Client: The target is [ribosomal protein bS18]-alanine N-acetyltransferase from Actinomycetes.

Target sequence: MRLRELMPADAPRCAELETELFAAESPWTKDMILAELARPHTFYFCVEDADGAVVGYAGIAMMGPAEHPEFEIHTIGTDPKYQRRGIGRMMMDNIIYIAKQKSAPIFLEVREGNAAAIAMYRAYGFQELGVRKNYYRPGVHAVTMKRDGE

Starting minibinder: MPFDADEVTRRLSKMTPEEARAYMEEMEEEAGDNEVLLLMFLHFLVTFDDLSPEIKEAIEEFMRER

Folding the sequences together gives this model.
């Protein structure tokens, strides 16, 4: 497994994974992914298997004033066929490492009712802050979670 | 932990663009196979740290070459 920066050419593959992983929410399309890659102050990366196939991807936004930087995870996903191989941890560990440089908090949204993902984020030190109603679509809510800066 | 943001920023603030490029090549060696860690770290510095425009441009050029 190898980490590298996500490139525009990866957008179709990431959109396939989005559809597979987030069908019950609002999966990002190829064009939405391309737009994210073009935004200022974002960084997107992926995990490749030995054959060069993208099997994991993640993206963050770097926000806030320089004295109190904050990070937001915009998406993070692992190919379901590659689950339990430590790919998600590999991506999360890199995000946490950079945030720790300035003791920056990390925020994310996760579908209300996705108990497995919420439990996983809690294991990384994220705590629930509240609910954003109809975040994905009418009747489909998000839980906002925060990992405090250390 | 290969990089300390405060130390790196302090050193970069005293460098010419040519010195900064050489220093980032050293950081690349320290990052080893974790290119993402290096690129994310450099992007963080350009975003948040008060570095001169000339140094920020050198960092951005370095990242583009990767």
């Amino acid at each position: 497994m190898r980490l590298r920066e996500l490139m525009p050419a990866d957008a179709p593959r990431c959109a396939e994974l989005e559809t597979e992983l987030f069908a019950a929410e609002s999966p990002w399309t190829k064009d939405m992914i391309l737009a994210e890659l073009a935004r200022p102050h974002t960084f997107y990366f992926c995990v490749e298997d030995a054959d060069g196939a993208v099997v994991g991807y993640a993206g963050i936004a770097m926000m806030g004033p320089a004295e109190h930087p904050e990070f937001e995870i915009h998406t993070i996903g692992t190919d379901p066929k590659y689950q339990r191989r430590g790919i998600g941890r590999m991506m999360m560990d890199n995000i946490i490492y950079i945030a720790k440089q300035k003791s920056a908090p990390i925020f994310l949204e996760v579908r209300e009712g996705n108990a497995a993902a919420i439990a996983m984020y809690r294991a990384y030190g994220f705590q629930e802050l509240g609910v954003r109603k109809n975040y994905y679509r009418p009747g489909v809510h998000a839980v906002t979670m925060k990992r405090d800066g250390e | 932990m290969p990089f300390d943001a405060d130390e790196v920023t302090r050193r970069l603030s005293k460098m010419t663009p040519e010195e900064a490029r050489a220093y980032m090549e050293e950081m690349e060696e320290e990052a080893g196979d974790n290119e993402v860690l290096l690129l994310m770290f450099l992007h963080f510095l350009v975003t948040f740290d008060d570095l001169s425009p000339e140094i920020k441009e050198a960092i951005e050029e370095f990242m583009r070459e990767r």

Consultant: Every structure and outcome here is computed, and none is measured.

Client: The binder's Val36, in helix 3, rests against the target's Leu3, Arg4 and Phe45. Describe how the Val36 to Ser variant binds compared with the starting design.

Consultant: It is predicted to bind more weakly. No reliable pose emerges, so its contacts are unknown. Serine is smaller and polar, and probably covers this largely nonpolar patch of strand less well. The starting design remains the incumbent, our best so far.

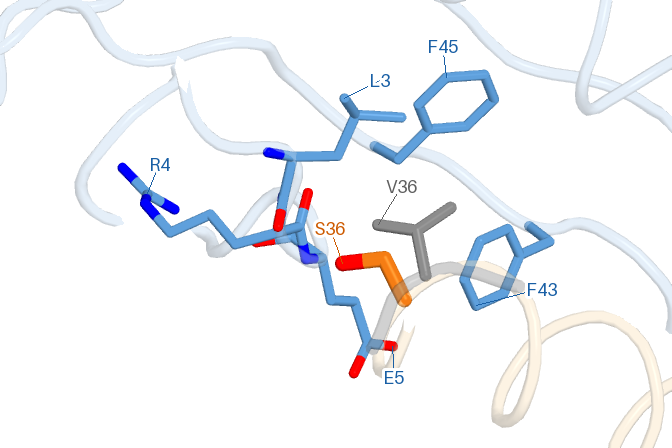
Val36 to Ser overlaid on the earlier pose, with the old side chain gray, the new one orange, and target Leu3, Arg4, Phe43 and Phe45 blue. Only one of the repeated predictions is pictured each time, with dashes for its possible hydrogen bonds; some don't hold up in repeat predictions, and the text doesn't count them.

Client: Binder Met40 nestles among target Phe43, Phe45, Ile60 and Ile98. Does Met40 to Gln reduce binding?

Consultant: Yes, predicted binding falls sharply, and the variant cannot be placed with confidence. Glutamine has similar reach, but its amide would likely give up water without finding hydrogen-bond partners in this oily pocket.

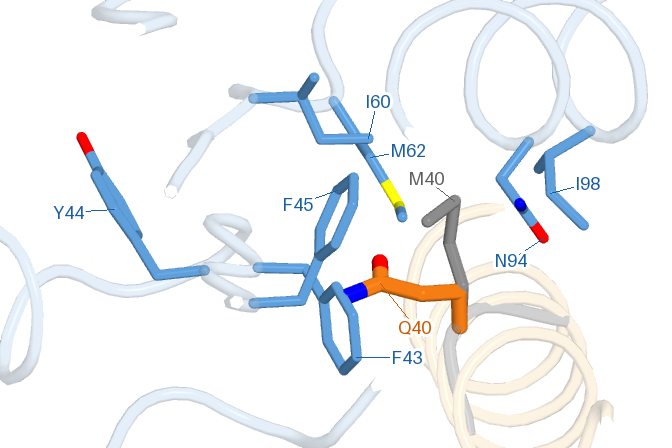
Met40 to Gln overlaid on the earlier pose, among target Phe43, Phe45, Ile60 and Ile98.

Client: Binder His43 only grazes target Thr42 and Met62. Can you tell me whether His43 to Ser improves or worsens binding?

Consultant: It worsens it in the prediction, leaving no dependable pose. Such light contacts hardly explain that, though serine may be too short to reach the target.

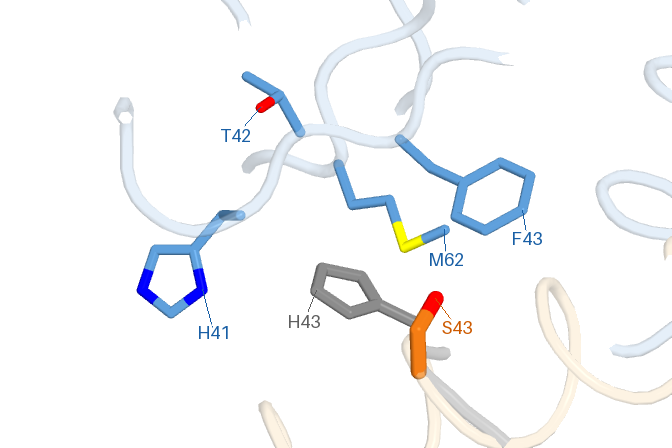
His43 to Ser overlaid on the earlier pose, near target Thr42 and Met62.

Client: Binder Thr47 leans on His41 in a target loop. How does the Thr47 to Ile variant compare with the incumbent?

Consultant: It is predicted to bind more tightly, so Ile47 is carried forward. It still meets target His41, and a larger, nonpolar side chain probably covers that ring better. Nearby adjustments may also matter: binder His43 gains a hydrogen bond to the backbone of target Pro40, and binder Phe44 trades target Pro69 and Lys102 for Phe43 and Ile60. Binder Asp6 loses its salt bridge to target Lys102.

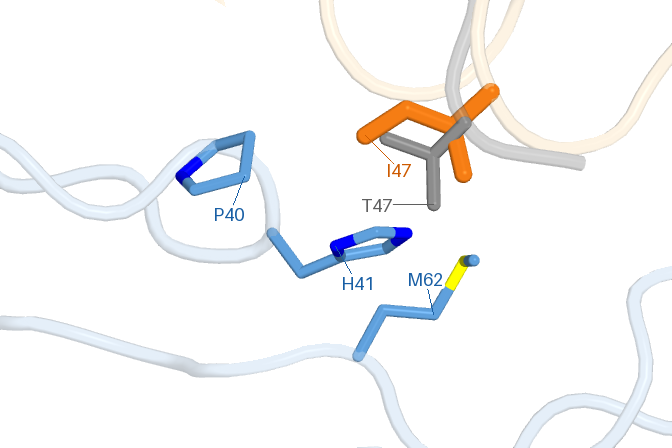
Thr47 to Ile, beside target Pro40, His41 and Met62.

Client: Binder Leu37 lies along a target helix, touching Asn94, Tyr97 and Ile98. Does Leu37 to Phe reduce binding?

Consultant: Yes, it reduces modelled binding. The ring keeps target Tyr97 and Ile98 but loses Asn94. Both side chains are hydrophobic, so leucine's advantage probably lies in its shape.

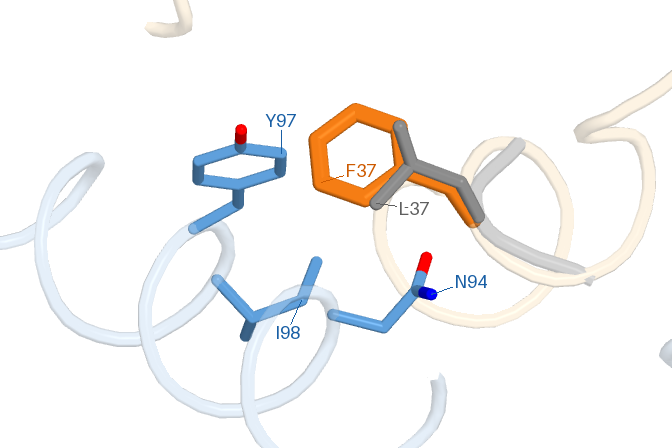
Leu37 to Phe, beside target Asn94, Tyr97 and Ile98.

Client: Binder Leu39 touches target Phe43. Does Leu39 to Met improve or worsen binding?

Consultant: Neither; the prediction looks neutral. Methionine meets the same ring, which suggests that either nonpolar chain serves. The incumbent keeps leucine.

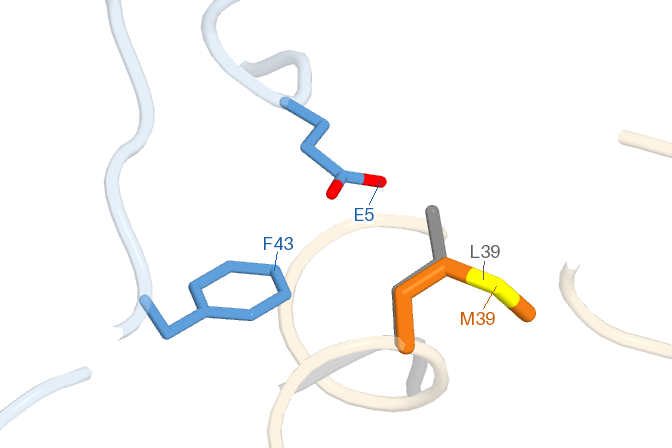
Leu39 to Met, near target Glu5 and Phe43.

Client: In the incumbent, Val36 contacts target Leu3, Arg4, Phe43 and Phe45. Describe how the Val36 to Glu variant binds by comparison.

Consultant: It is predicted to bind far more weakly, with no trustworthy pose. Target Arg4 might seem a partner for glutamate, but burying a charge against leucine and phenylalanines probably costs too much. As with serine, the patch appears to prefer a nonpolar side chain.

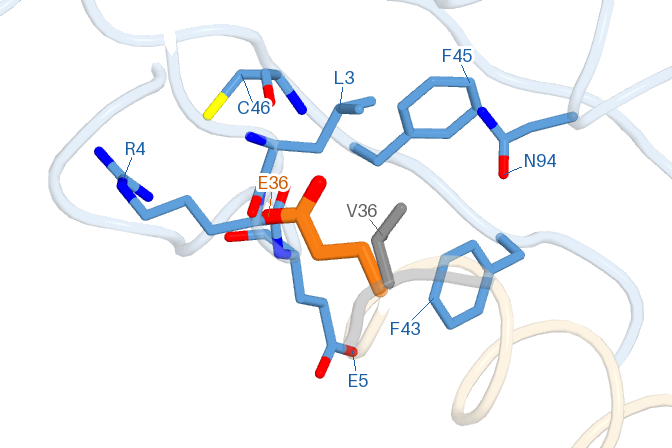
Val36 to Glu overlaid on the earlier pose, near target Leu3, Arg4, Phe43 and Phe45.

Client: Binder Phe48, at the end of helix 3, sits against target Met62 and Ala66. Does Phe48 to Tyr reduce binding?

Consultant: No, predicted binding holds. Yet the pose moves, and the tyrosine finds no consistent partner. Binder Asn34 loses its hydrogen bond to target Asn94, and binder Phe41 leaves target Ile98 and Gln101. The contacts don't explain why this costs so little. Phe48 stays.

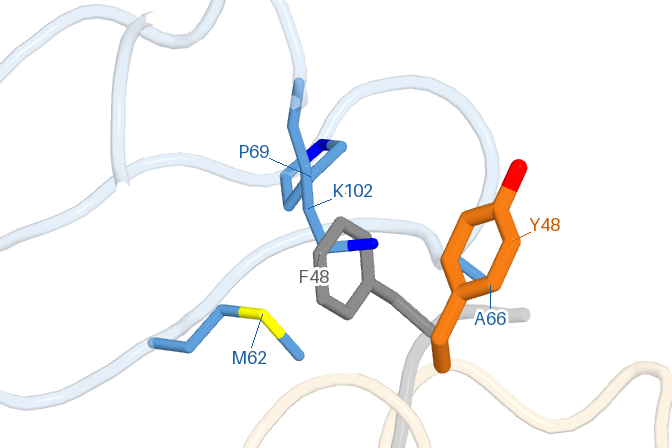
Phe48 to Tyr, near target Met62, Ala66, Pro69 and Lys102.

Client: Binder His43 now hydrogen-bonds to the target backbone at Pro40 and Thr42 and touches target Phe43. Can you tell me whether His43 to Lys improves or worsens binding?

Consultant: It improves predicted binding, and Lys43 joins Ile47 in the incumbent. Lysine keeps those hydrogen bonds and lies against target Met62, so its long hydrocarbon stem may fit this surface better. Elsewhere, binder Leu39, Phe44 and Phe48 pick up target Glu5, Lys102 and Pro69 respectively, while Phe44 leaves target Phe43 and Ile60.

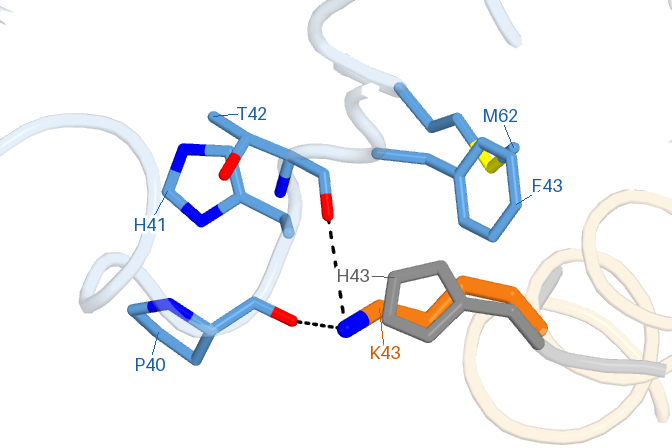
His43 to Lys, beside target Pro40, Thr42, Phe43 and Met62.

Client: Binder Met40 is surrounded by target Phe43, Phe45, Ile60, Asn94 and Ile98. How does the Met40 to Lys variant compare with the incumbent?

Consultant: Its computed binding is far weaker, and no convincing pose appears. Lysine is long and flexible like methionine, but would put a charge in a hydrophobic pocket. Together with glutamine, it suggests that length cannot make up for polarity here.

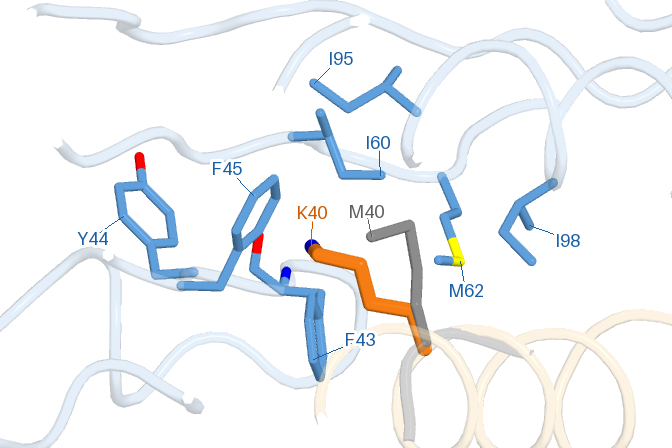
Met40 to Lys overlaid on the earlier pose, among target Phe43, Phe45, Ile60 and Ile98.

Client: Binder Lys43 bonds to the backbone of target Pro40 and Thr42 and rests on Met62. Does Lys43 to Val reduce binding?

Consultant: No, binding is expected to hold. Valine keeps target Met62 without those hydrogen bonds, so packing may matter more here than bonding. Binder Pro2 gains contact with target Tyr97, while binder Ala5, Asn34 and Leu39 lose their links to target Gln101, Asn94 and Glu5 respectively. Lys43 stays.

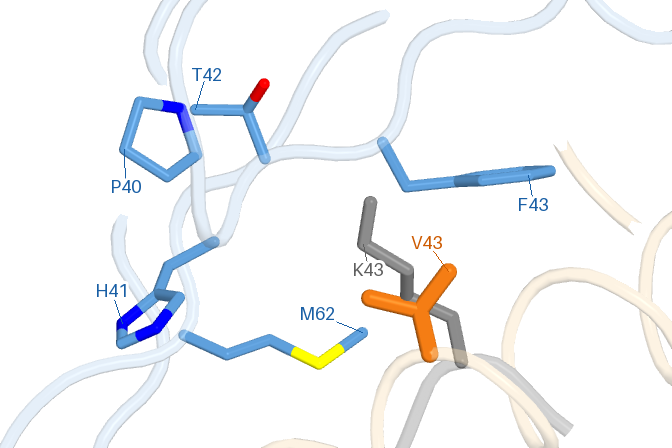
Lys43 to Val, beside target Pro40, Thr42 and Met62.

Client: Phe3, in the binder's opening loop, makes backbone hydrogen bonds to target Tyr97 and Gln101. Does Phe3 to Leu improve or worsen binding?

Consultant: It improves it in the prediction, and the swap enters the incumbent. The backbone bonds persist, and binder Leu39 loses contact with target Glu5, so the contacts don't account for the gain. The smaller side chain may let the loop settle more easily.

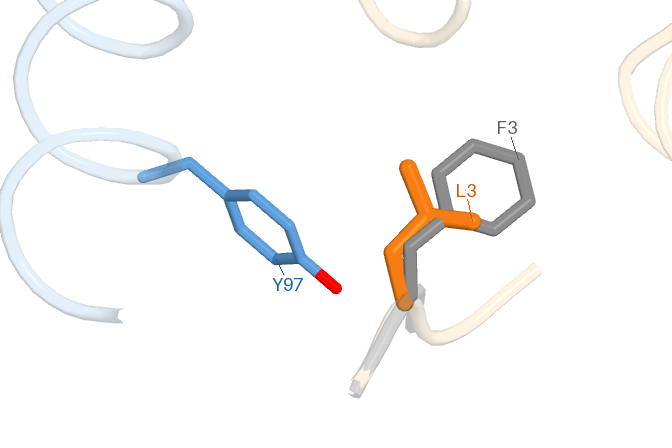
Phe3 to Leu, near target Tyr97.

Client: Binder Phe44 sits among target Met62, Phe71, Ile98, Gln101 and Lys102. Describe how the Phe44 to Tyr variant binds compared with the incumbent.

Consultant: It is modelled as binding more weakly. The ring keeps target Met62, Phe71 and Lys102, but exchanges Ile98 and Gln101 for Pro69. Binder Leu3 and Ala5 lose their backbone bonds to target Gln101, and the salt bridge from binder Asp6 to target Lys102, present again in the incumbent, breaks. Binder Met63 does gain contact with target Phe43. Making room for the hydroxyl probably nudges the binder away from the target helix.

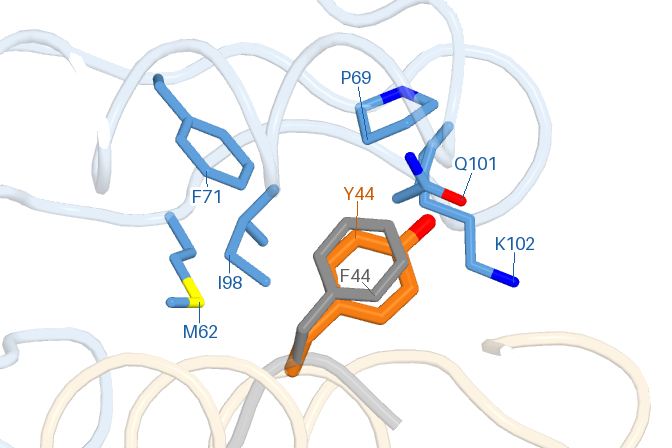
Phe44 to Tyr, among target Met62, Pro69, Phe71, Ile98, Gln101 and Lys102.

Client: Binder Met40 still occupies the pocket of target Phe43, Phe45, Ile60, Asn94 and Ile98. Does Met40 to Leu reduce binding?

Consultant: Yes, predicted binding drops, though less severely than with the polar swaps. Leucine loses target Phe45 and Asn94 and gains Met62, while binder Lys43 loses its bond to the backbone of target Thr42. The pocket seems to want methionine's unbranched reach as well as its nonpolar character.

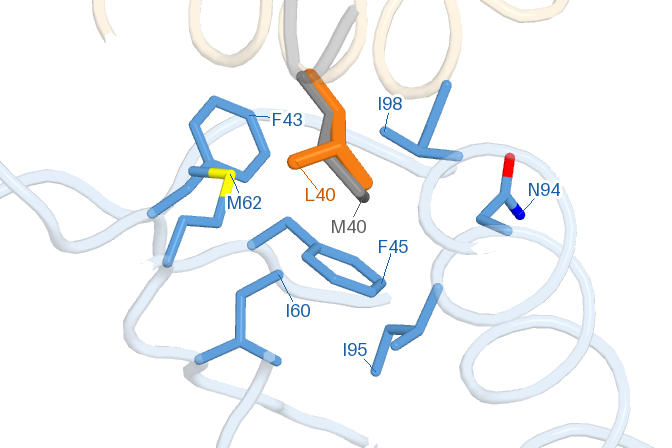
Met40 to Leu, among target Phe43, Phe45, Ile60, Met62, Asn94 and Ile98.

Client: Binder Lys43 bonds to the target backbone at Pro40 and Thr42, and touches target His41, Phe43 and Met62. Can you tell me whether Lys43 to Tyr improves or worsens binding?

Consultant: Neither; computed binding is about the same, so lysine stays. Tyrosine bonds to the backbone of target His41 instead and lies against His41 and Phe43. This site apparently accepts quite different side chains, provided they offer more packing surface than serine.

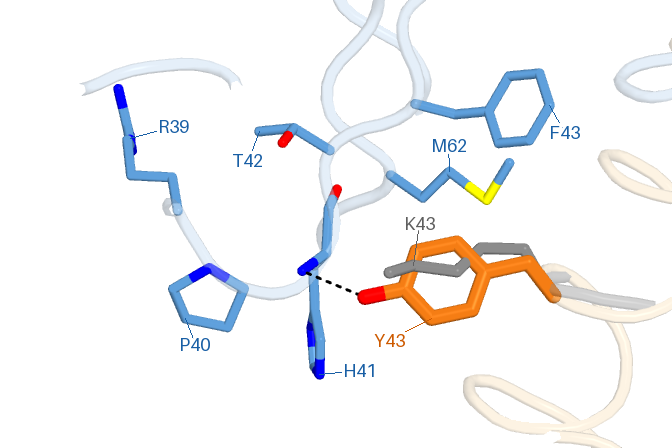
Lys43 to Tyr, beside target Pro40, His41, Thr42, Phe43 and Met62.

Client: Binder Asn34, in the loop before helix 3, only brushes target Asn94. How does the Asn34 to Thr variant compare with the incumbent?

Consultant: It is predicted to bind more weakly. Threonine makes no lasting target contact. Binder Pro2 gains target Tyr97, but binder Leu3 and Ala5 lose their bonds to target Gln101, and binder Asp6 its bridge to target Lys102. Asparagine often stabilizes the start of a helix, so it may help position the binder.

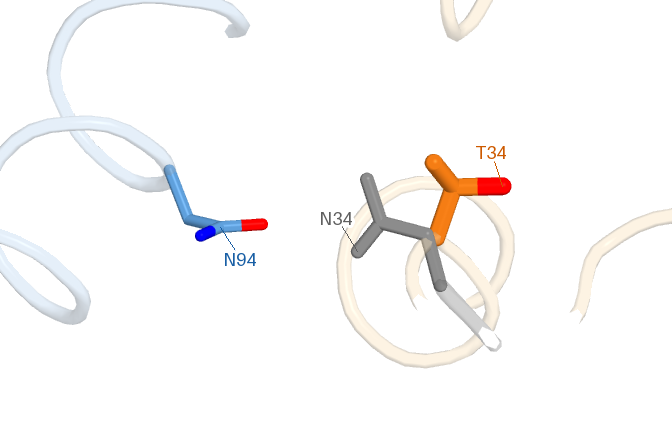
Asn34 to Thr, near target Asn94.

Client: Binder Pro2 makes glancing contact with target Tyr97. Does Pro2 to Trp reduce binding?

Consultant: No, modelled binding holds. Tryptophan finds no stable place on the target, and its bulk probably adds little so near the chain's end. Pro2 stays.

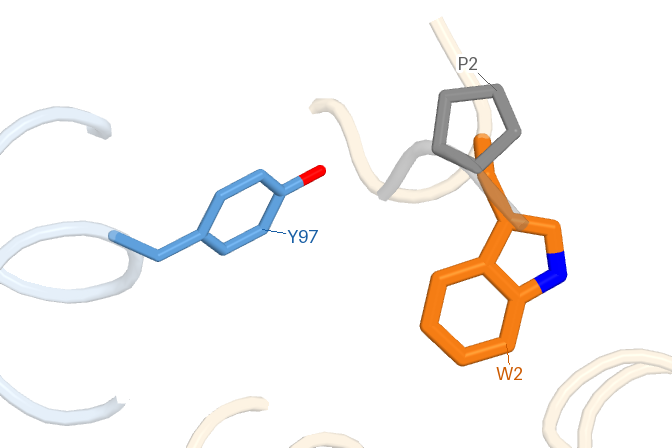
Pro2 to Trp, near target Tyr97.

Client: Which design comes out best overall?

Consultant: The one carrying Thr47 to Ile, His43 to Lys and Phe3 to Leu. It is predicted to bind far better than the start, with a confidently modelled interface.

Final sequence: MPLDADEVTRRLSKMTPEEARAYMEEMEEEAGDNEVLLLMFLKFLVIFDDLSPEIKEAIEEFMRER

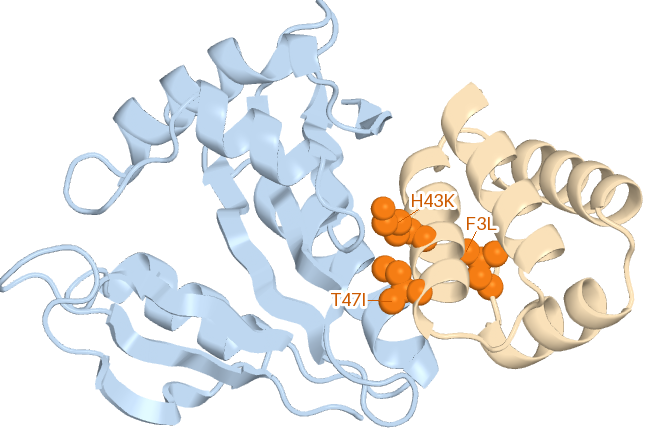
The final complex, with the target pale blue, the binder pale orange, and the changed side chains Leu3, Lys43 and Ile47 as orange spheres.

Client: What does this target want from a binder?

Consultant: The predictions favor a closely fitted hydrophobic face on helix 3. Binder Met40 is central, reaching among target Phe43, Phe45, Ile60 and Ile98. Around it, they favor nonpolar Val36 on the target's strands, Leu37 against its helix, and Phe44 beside target Met62 and Phe71. Binder Phe41 and Phe48 extend that face, and isoleucine suits position 47 better than threonine.

At the edge, binder position 43 does well with lysine, and about equally with valine or tyrosine. Positions 2, 39 and 48 each tolerate the swap tried. Leucine is favored at position 3, in an opening segment that holds target Tyr97 and Gln101 through backbone hydrogen bonds and Lys102 through a salt bridge.

Above all, the predictions argue against polarity or charge at binder positions 36 and 40. They also disfavor serine at 43, threonine at 34, and several seemingly conservative swaps: phenylalanine at 37, leucine at 40 and tyrosine at 44.